# Side-chain swaps in an antibody Fv against L-rhamnose mutarotase

Target, a bacterial L-rhamnose mutarotase: MPSYAWVLGVRPGYEDEYRRRHDELWPEMADCLRAAGIRNYHIFRHGLTLFGYFETDDLEATITALREDPVNRRWSDYMADIMQVDLDPRTGFPFLLPRQWSLD

Starting Fv, with heavy chain (HC) and light chain (LC) each numbered sequentially: VH: QVQLVQSGAEVKKPGASVKVSCKASGYDFDEYSMHWVRQAPGQGLEWMGYILAGFDYIKYNEKFKGKATMTSDTSASTAYMELSSLRSDDTAVYYCARGEGLFDDGLPYWGQGTTVTVSS VL: DIVMTQSPSTLSASVGDRVTITCKASQSIKKYLAWYQQKPGKAPKLLISDASTLQSGVPSRFSGSGSGTEFTLTISSLQPDDFATYFCQQHFKSPWTFGQGTKLEIK

In silico complex, binder last:
């Protein structure tokens, strides 16, 4: 399954709040992510930097589903007060990072 | 200062193949999409697909699967489109065009076009 | 595939005229429509994205409107430089598709 990654920031002092909001992820947001075809979604943090990793079989279909789902827009709005982010305004999803290397 | 410079015109016989190149400059090749669009003589524009080289992601228009193969060389900032088993109705101008990424708001940067002529 | 149908196929007009070109989608594409201008022997030039967003460097006499299935490109006061073929293109759903084109001829 193809893999993809992003990087975002959390505002200083909001690291624990970021974790708490994800521990309490809205059931409808979890459904949104699964319906978009996202699997093996992990978020790592170093300092204020967040690294996301996910897998999907069809990237365009996944990002289209997220763009079209109002739950994803509401989640992004909810998270905005604690994030330092540049989301792609066309999709409401983070800009993806170019792959530098892979090993099967 | 985005520039897209395509390889020169090609004249081919039916059954041959051709590989058109598109050399990009003025931006980070891995961060943007590259589309291919064709235009037969006196005809409209047909979208062939795009490559997101930085993500190893390619989307073909179903009409051109098996006819066209899109590849890239990131170290050379160059996209390629190969047409196989050429027929006379493959005669067209082939354009590369740069988008912004996965969901482009149209195509703001175009190469000059490469004329491929297929004749016996 | 989403079929984009332009009308008219050819339009003759005089310098100073207001001209309107229509593009119809076979299904809703919301606002995700672009307009291009193409002159003979040249690559297409993007004029408008998202139905109505004028691209940098495009003269203000060009405007776009519409949503859903029906869209228009308007040139408010036609200039000699506007002689060209115009294409609409949906960027809502793959495969991305163009209209057949409208040739604008100056009388």
């Amino acid at each position: 399954m193809p893999s993809y990654a992003w990087v975002l920031g959390v505002r200083p002092g909001y690291e624990d709040e970021y974790r708490r909001r994800h521990d309490e992820l809205w059931p409808e947001m979890a459904d949104c992510l699964r319906a978009a075809g996202i699997r093996n979604y992990h978020i790592f943090r170093h300092g204020l930097t967040l690294f996301g990793y996910f897998e999907t079989d069809d990237l365009e279909a996944t990002i289209t589903a997220l763009r079209e789902d109002p739950v994803n827009r509401r989640w992004s709005d909810y998270m905005a007060d604690i994030m330092q982010v540049d989301l792609d305004p066309r999709t409401g999803f983070p800009f993806l990072l170019p792959r530098q290397w892979s090993l099967d | 200062q985005v520039q897209l410079v395509q390889s020169g015109a090609e004249v081919k016989k039916p059954g041959a193949s051709v590989k058109v190149s598109c050399k990009a400059s003025g931006y980070d090749f891995d961060e943007y999409s590259m589309h291919w669009v064709r235009q037969a003589p006196g005809q409209g524009l047909e979208w062939m697909g795009y490559i997101l080289a930085g993500f190893d992601y390619i989307k073909y228009n179903e009409k051109f699967k098996g006819k066209a193969t899109m590849t890239s060389d990131t170290s050379a900032s160059t996209a390629y489109m190969e047409l196989s088993s050429l027929r006379s109705d493959d005669t067209a101008v082939y354009y590369c065009a740069r988008g912004e990424g996965l969901f482009d708001d149209g195509l703001p940067y175009w190469g000059q076009g490469t004329t491929v002529t297929v004749s016996s | 595939d989403i079929v984009m149908t332009q009308s008219p196929s050819t339009l003759s007009a005089s310098v100073g005229d207001r001209v309107t070109i229509t593009c119809k989608a076979s299904q809703s594409i919301k606002k995700y429509l672009a307009w291009y201008q193409q002159k003979p022997g040249k690559a297409p030039k993007l004029l408008i994205s998202d139905a109505s967003t004028l691209q940098s460097g495009v003269p203000s006499r060009f405007s776009g409107s519409g949503s859903g299935t029906e869209f228009t490109l308007t040139i408010s006061s036609l200039q000699p430089d506007d002689f060209a073929t115009y294409f609409c293109q949906q960027h809502f759903k793959s495969p991305w598709t163009f209209g057949q084109g409208t040739k604008l001829e100056i009388k």

Every structure here, and every gain, loss or lack of change, is computed rather than measured.

## Step 1: HC p.Asp56Arg

HC Asp56, in CDR-H2, forms a salt bridge with target Arg99. Swapping it for arginine is expected to hurt. The variant has no reliable placement on the target, probably because an attractive charge pair becomes a repulsive one.

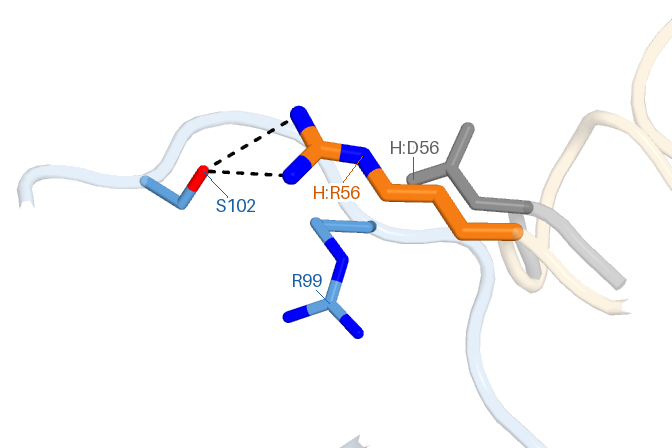
HC p.Asp56Arg beside target Arg99 and Ser102, with the old side chain gray, the new one orange and target residues blue. Dashes in these pictures mark polar contacts in a single prediction; the text follows the consensus of the predictions, so the two can differ.

## Step 2: LC p.Ser94Glu

LC Ser94, in CDR-L3, hydrogen-bonds to target Glu60. With glutamate in its place, computed binding goes down. The complex becomes uncertain, plausibly because one carboxylate would now face another.

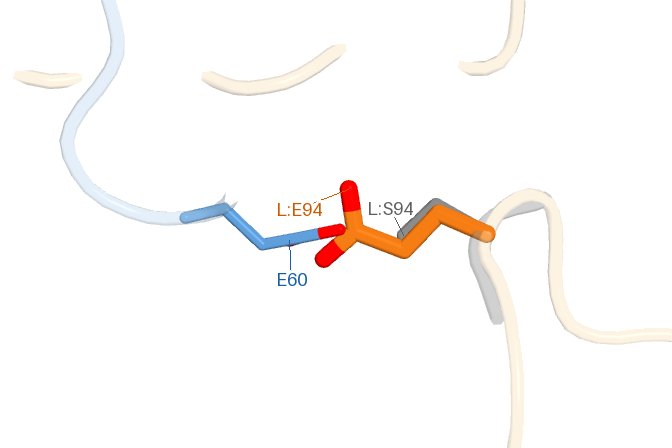
LC p.Ser94Glu, overlaid on the earlier pose, beside target Glu60.

## Step 3: HC p.Gly54Gln

HC Gly54, in CDR-H2, shares a main-chain hydrogen bond with target Arg99. Glutamine leaves computed binding about level and is not kept.

The bond survives, and the new side chain rests against target Pro98. Elsewhere, some packing against target Tyr4 and Glu60 is lost, and the salt bridge to target Arg90 passes from HC Asp104 to HC Asp105. Gains and losses may cancel.

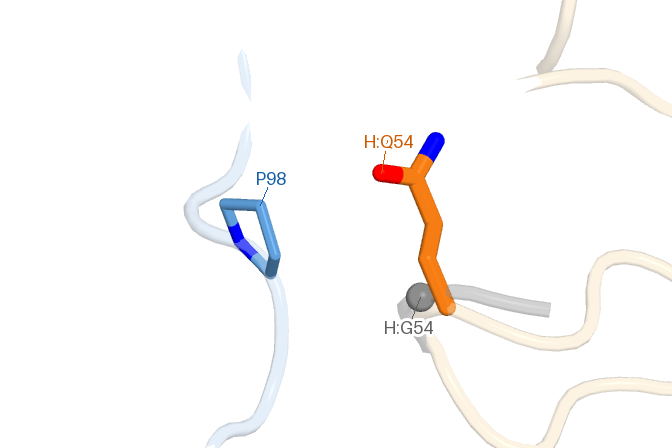
HC p.Gly54Gln next to target Pro98.

## Step 4: HC p.Leu102Lys

HC Leu102, in CDR-H3, lies against target Leu59, Glu60 and Ile63. The lysine variant is less likely to bind, by the model, and finds no dependable pose. Despite the nearby glutamate, this patch seems too nonpolar to repay the cost of burying a charge.

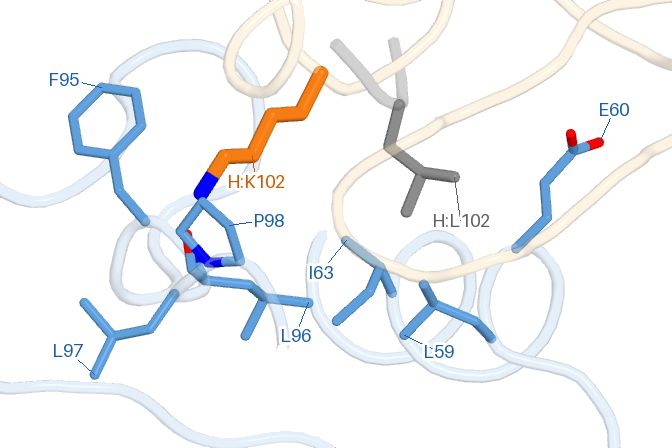
HC p.Leu102Lys, overlaid on the earlier pose, among target residues including Leu59, Glu60 and Ile63.

## Step 5: HC p.Gly54Leu

Leucine now replaces HC Gly54, the main-chain partner of target Arg99. The swap is expected to hurt, and no clear binding arrangement emerges. Since glutamine is tolerated, size alone is an unlikely cause; leucine's branched, nonpolar end may suit the site poorly.

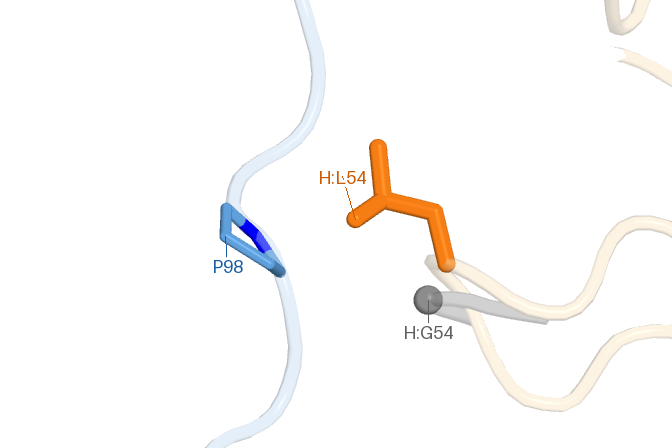
HC p.Gly54Leu next to target Pro98.

## Step 6: HC p.Tyr57Lys

HC Tyr57, in CDR-H2, lies across target Leu59 and Glu60 and hydrogen-bonds to target Asp58 and the Glu60 backbone. Computed binding drops with lysine, and the Fv can no longer be placed with confidence. A positive charge near these acids apparently cannot replace the ring's combination of packing and hydrogen bonding.

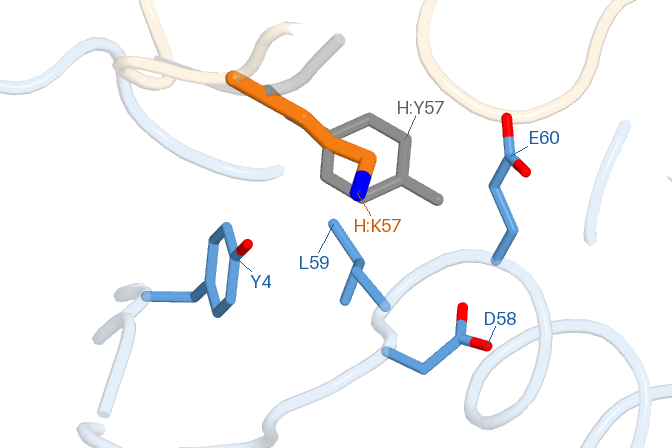
HC p.Tyr57Lys with target Tyr4, Asp58, Leu59 and Glu60.

## Step 7: HC p.Gly54Asp

HC Gly54, bonded through its backbone to target Arg99, becomes aspartate. The predicted effect is neutral, so the starting Fv remains the parent sequence.

Like glutamine, aspartate keeps that bond and touches target Pro98, while HC Leu102 loses contact with target Glu60. A main-chain bond needs no particular side chain, which may explain why both polar swaps are tolerated.

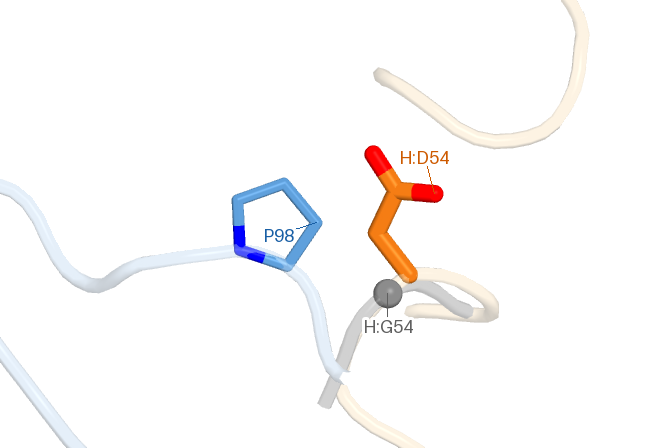
HC p.Gly54Asp next to target Pro98.

## Step 8: LC p.Lys31Asp

LC Lys31, in CDR-L1, has no lasting contact with the target. When it becomes aspartate, computed binding goes up sharply, and the swap enters the parent sequence.

LC Asp31 forms a salt bridge with target Arg90, as do LC Asp50 and HC Asp105, while LC Tyr32 settles against the same arginine. HC Asp104 gives up its own bridge to it, and HC Phe103 leaves target Glu60. Reversing the charge probably makes the region between the chains more welcoming to arginine. A residue need not touch the target to be worth changing.

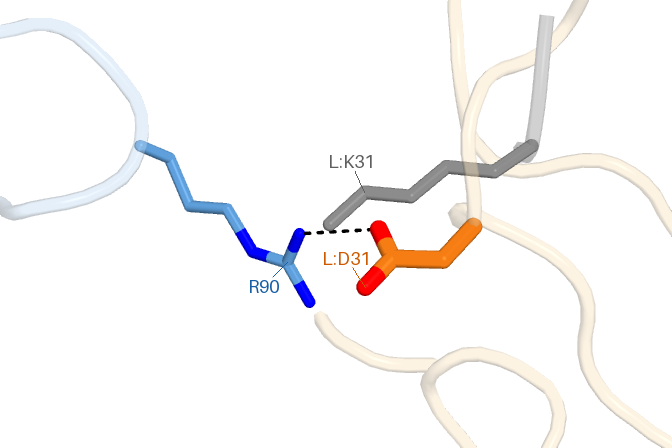
LC p.Lys31Asp with target Arg90.

## Step 9: HC p.Glu31Asp

HC Glu31, in CDR-H1, only grazes target Pro98. Shortening it to aspartate makes little difference to computed binding, and the parent sequence stands. The contact stays marginal, as one might expect of a conservative swap at the rim.

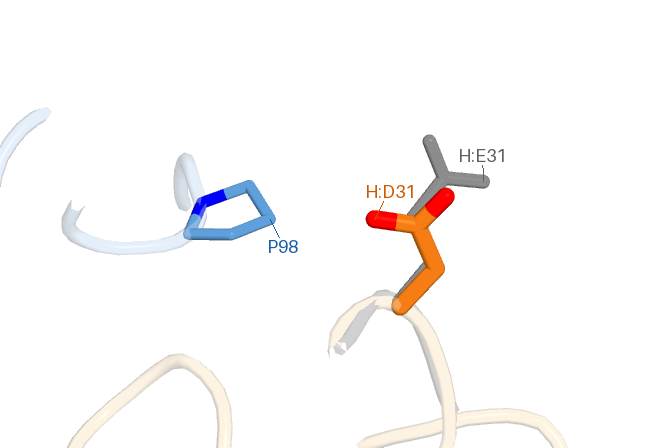
HC p.Glu31Asp near target Pro98.

## Step 10: LC p.Phe92Met

LC Phe92, in CDR-L3, leans on target Arg67 and Glu68 and makes a backbone hydrogen bond to that arginine. Methionine is expected to hurt and is not adopted.

It only brushes target Arg67. LC Tyr32 also loses its packing against target Arg67 and Arg90, and LC Asp31 its salt bridge. The flat ring may brace neighboring contacts in a way that a flexible chain cannot.

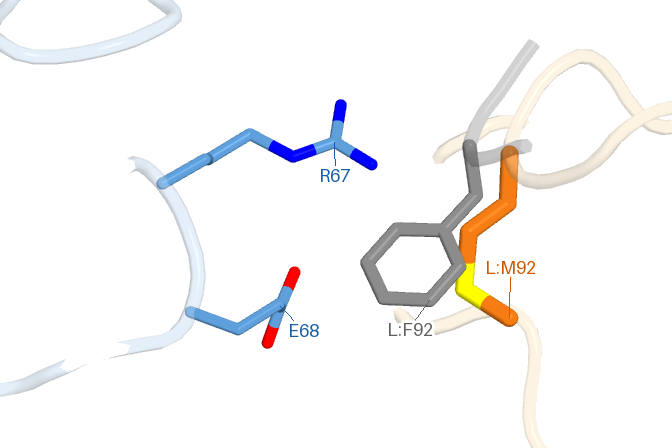
LC p.Phe92Met with target Arg67 and Glu68.

## Step 11: HC p.Asp105Asn

HC Asp105, in CDR-H3, is salt-bridged to target Arg90. Asparagine, similar in shape but neutral, makes the Fv less likely to bind, by the model, so aspartate stays.

HC Asn105 holds no stable contact. The bridges from LC Asp31 to target Arg90 and from LC Lys30 to target Glu68 also disappear, although HC Lys59 gains one to target Glu60. The negative charge seems to be what this position contributes.

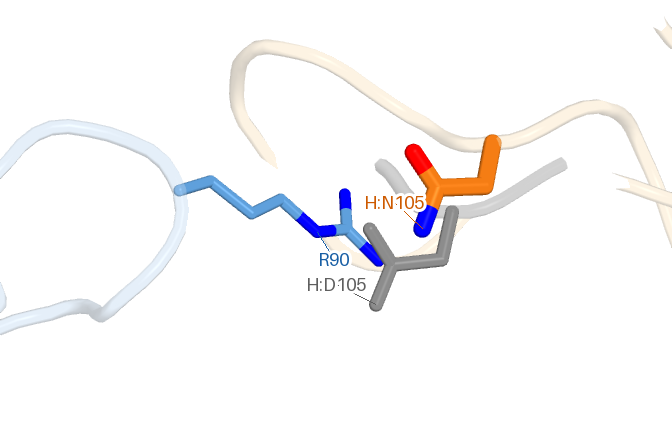
HC p.Asp105Asn with target Arg90.

## Step 12: HC p.Asp104Phe

HC Asp104, in CDR-H3, has lacked a steady target partner since step 8. Phenylalanine here is expected to help greatly, and it joins the parent sequence.

HC Phe104 packs against target Glu60, Ile63, Thr64 and Arg67 on a helix and target Arg90 and Thr91 on a loop, adding a backbone hydrogen bond to Arg90. HC Phe103 shifts toward target Leu59 and Leu96, HC Leu102 withdraws from target Leu59 and Ile63, and HC Glu100 gains a bridge to target Arg90. The benefit likely comes from filling the space between helix and loop with a large nonpolar ring.

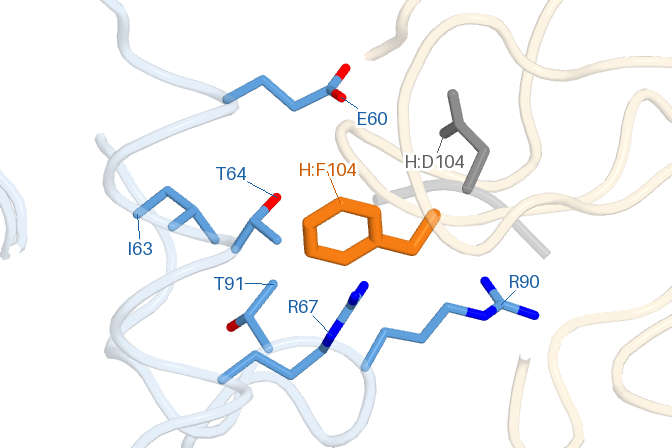
HC p.Asp104Phe, with the old binder overlaid on the new pose, among target Glu60, Ile63, Thr64, Arg67, Arg90 and Thr91.

## Step 13: HC p.Gly106Pro

HC Gly106, also in CDR-H3, makes no persistent target contact. With proline, computed binding goes up, and the swap is carried forward.

The proline ring and LC Tyr32 both gain packing against target Arg90, while HC Lys59 switches its salt bridge from target Asp58 to Glu60. Besides adding contact, proline may stiffen the loop in a useful shape.

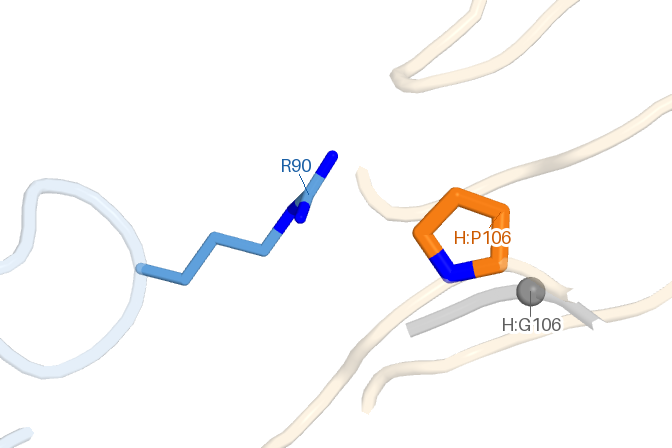
HC p.Gly106Pro with target Arg90.

## Step 14: LC p.Ser94Phe

LC Ser94 still hydrogen-bonds to target Glu60. A swap to phenylalanine lowers computed binding and is dropped.

The ring scarcely meets the glutamate, and HC Tyr50 loses both its hydrogen bond and its packing there. Together with step 2, this suggests that the position needs a small hydrogen-bond donor.

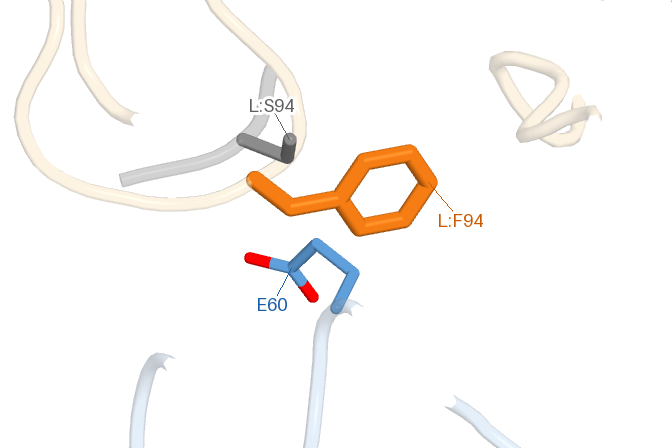
LC p.Ser94Phe beside target Glu60.

## Step 15: LC p.Tyr32Phe

LC Tyr32, in CDR-L1, lies against target Arg90 and hydrogen-bonds to its backbone. Phenylalanine is expected neither to help nor to hurt, and tyrosine is retained. The bond goes with the hydroxyl but the packing remains, so the ring appears to matter more.

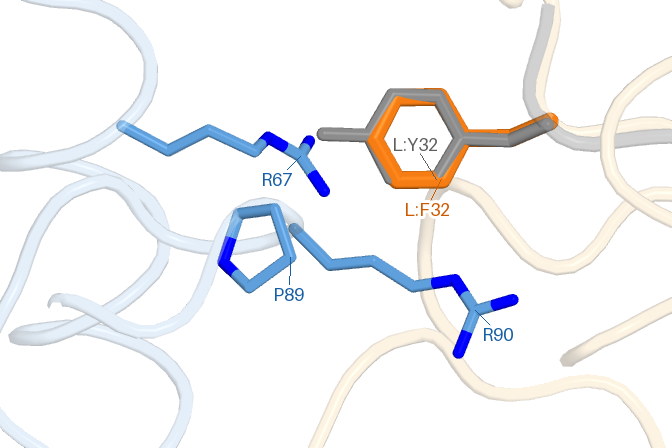
LC p.Tyr32Phe with target Arg67, Pro89 and Arg90.

## Step 16: HC p.Phe55Tyr

HC Phe55, in CDR-H2, nestles among target Tyr4, Leu96, Leu97 and Pro98. With tyrosine, computed binding holds steady, leaving the parent sequence unchanged. A hydrogen bond to the target Leu96 backbone appears as contact with target Tyr4 goes, apparently an even trade.

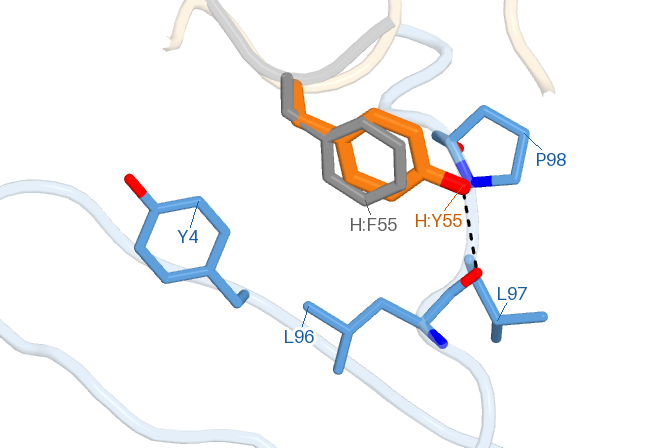
HC p.Phe55Tyr among target Tyr4, Leu96, Leu97 and Pro98.

## Step 17: LC p.Ser49Asp

LC Ser49, a framework residue, just reaches target Arg90. The aspartate variant is about as likely to bind, by the model, and is not taken up. It does form a salt bridge, but an arginine already surrounded by acids may gain little from another.

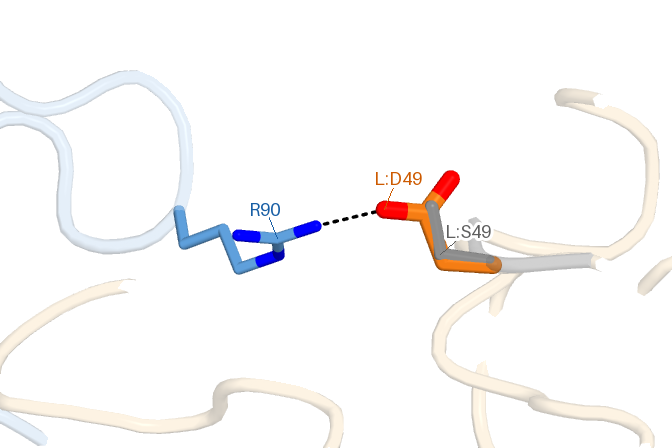
LC p.Ser49Asp with target Arg90.

## Step 18: HC p.Tyr57Arg

HC Tyr57 covers target Asp58, Leu59 and Glu60, with hydrogen bonds to Asp58 and the Glu60 backbone. Arginine is expected to hurt, so tyrosine stays.

HC Arg57 exchanges these contacts for packing against target Tyr4, and HC Lys59 stops packing against target Glu60. As with lysine, a flexible cation seems a poor substitute for the fitted ring.

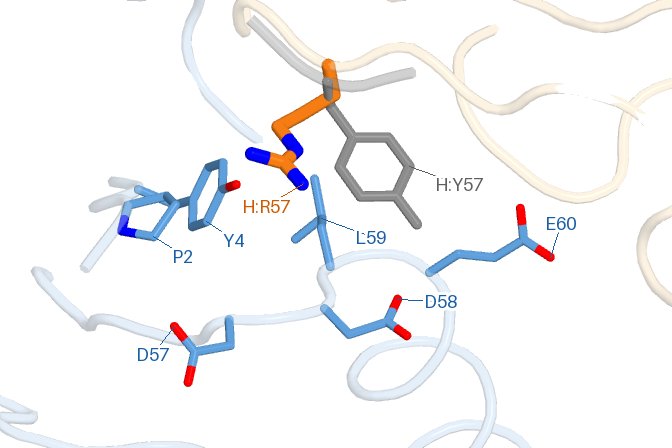
HC p.Tyr57Arg among target residues including Tyr4, Asp58, Leu59 and Glu60.

## The resulting Fv

The best design carries LC p.Lys31Asp, HC p.Asp104Phe and HC p.Gly106Pro. It is far more likely to bind than the starting Fv, by the model, and its interface is predicted with confidence.

Its sequence: VH: QVQLVQSGAEVKKPGASVKVSCKASGYDFDEYSMHWVRQAPGQGLEWMGYILAGFDYIKYNEKFKGKATMTSDTSASTAYMELSSLRSDDTAVYYCARGEGLFFDPLPYWGQGTTVTVSS VL: DIVMTQSPSTLSASVGDRVTITCKASQSIKDYLAWYQQKPGKAPKLLISDASTLQSGVPSRFSGSGSGTEFTLTISSLQPDDFATYFCQQHFKSPWTFGQGTKLEIK

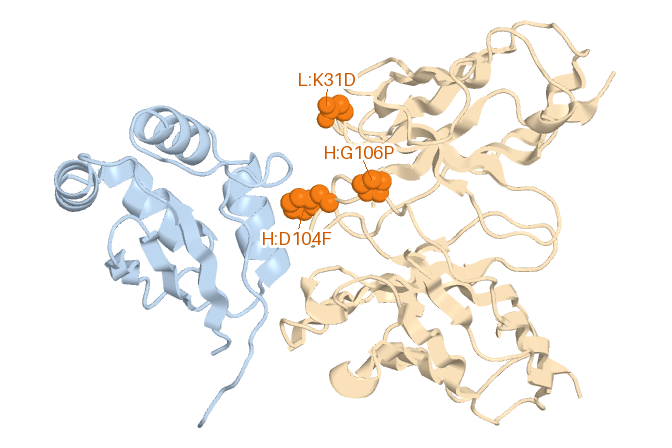
The whole final complex, with the target pale blue, the binder pale orange and side chains that differ from the start as orange spheres.

## What this target wants from a binder

The predictions favor surrounding target Arg90 with acids and rings. HC Glu100, HC Asp105 and LC Asp50 supply the charge, and HC Phe104, HC Pro106 and LC Tyr32 the packing. Aspartate is preferred to lysine at LC 31, although its direct bridge is not among the final contacts.

Along the target helix, the model favors aromatic side chains: HC Phe103 and Phe104 around target Ile63, LC Phe92 against target Arg67, and HC Tyr57 across target Asp58 to Glu60. Target Glu60 also takes hydrogen bonds from HC Tyr50 and the small LC Ser94, and a salt bridge from HC Lys59. The target loop from Leu96 to Arg99 suits a ring at HC 55, an acid at HC 56, and glycine or a polar residue at HC 54.

The predictions argue against like charges facing target Glu60 or Arg99, basic residues at HC 57, lysine at HC 102, leucine at HC 54 and bulk at LC 94. They also disfavor removing the ring of LC Phe92 or the charge of HC Asp105. An extra polar contact at a site that is already well served, as with LC Asp49 or HC Tyr55, brings no clear computed gain.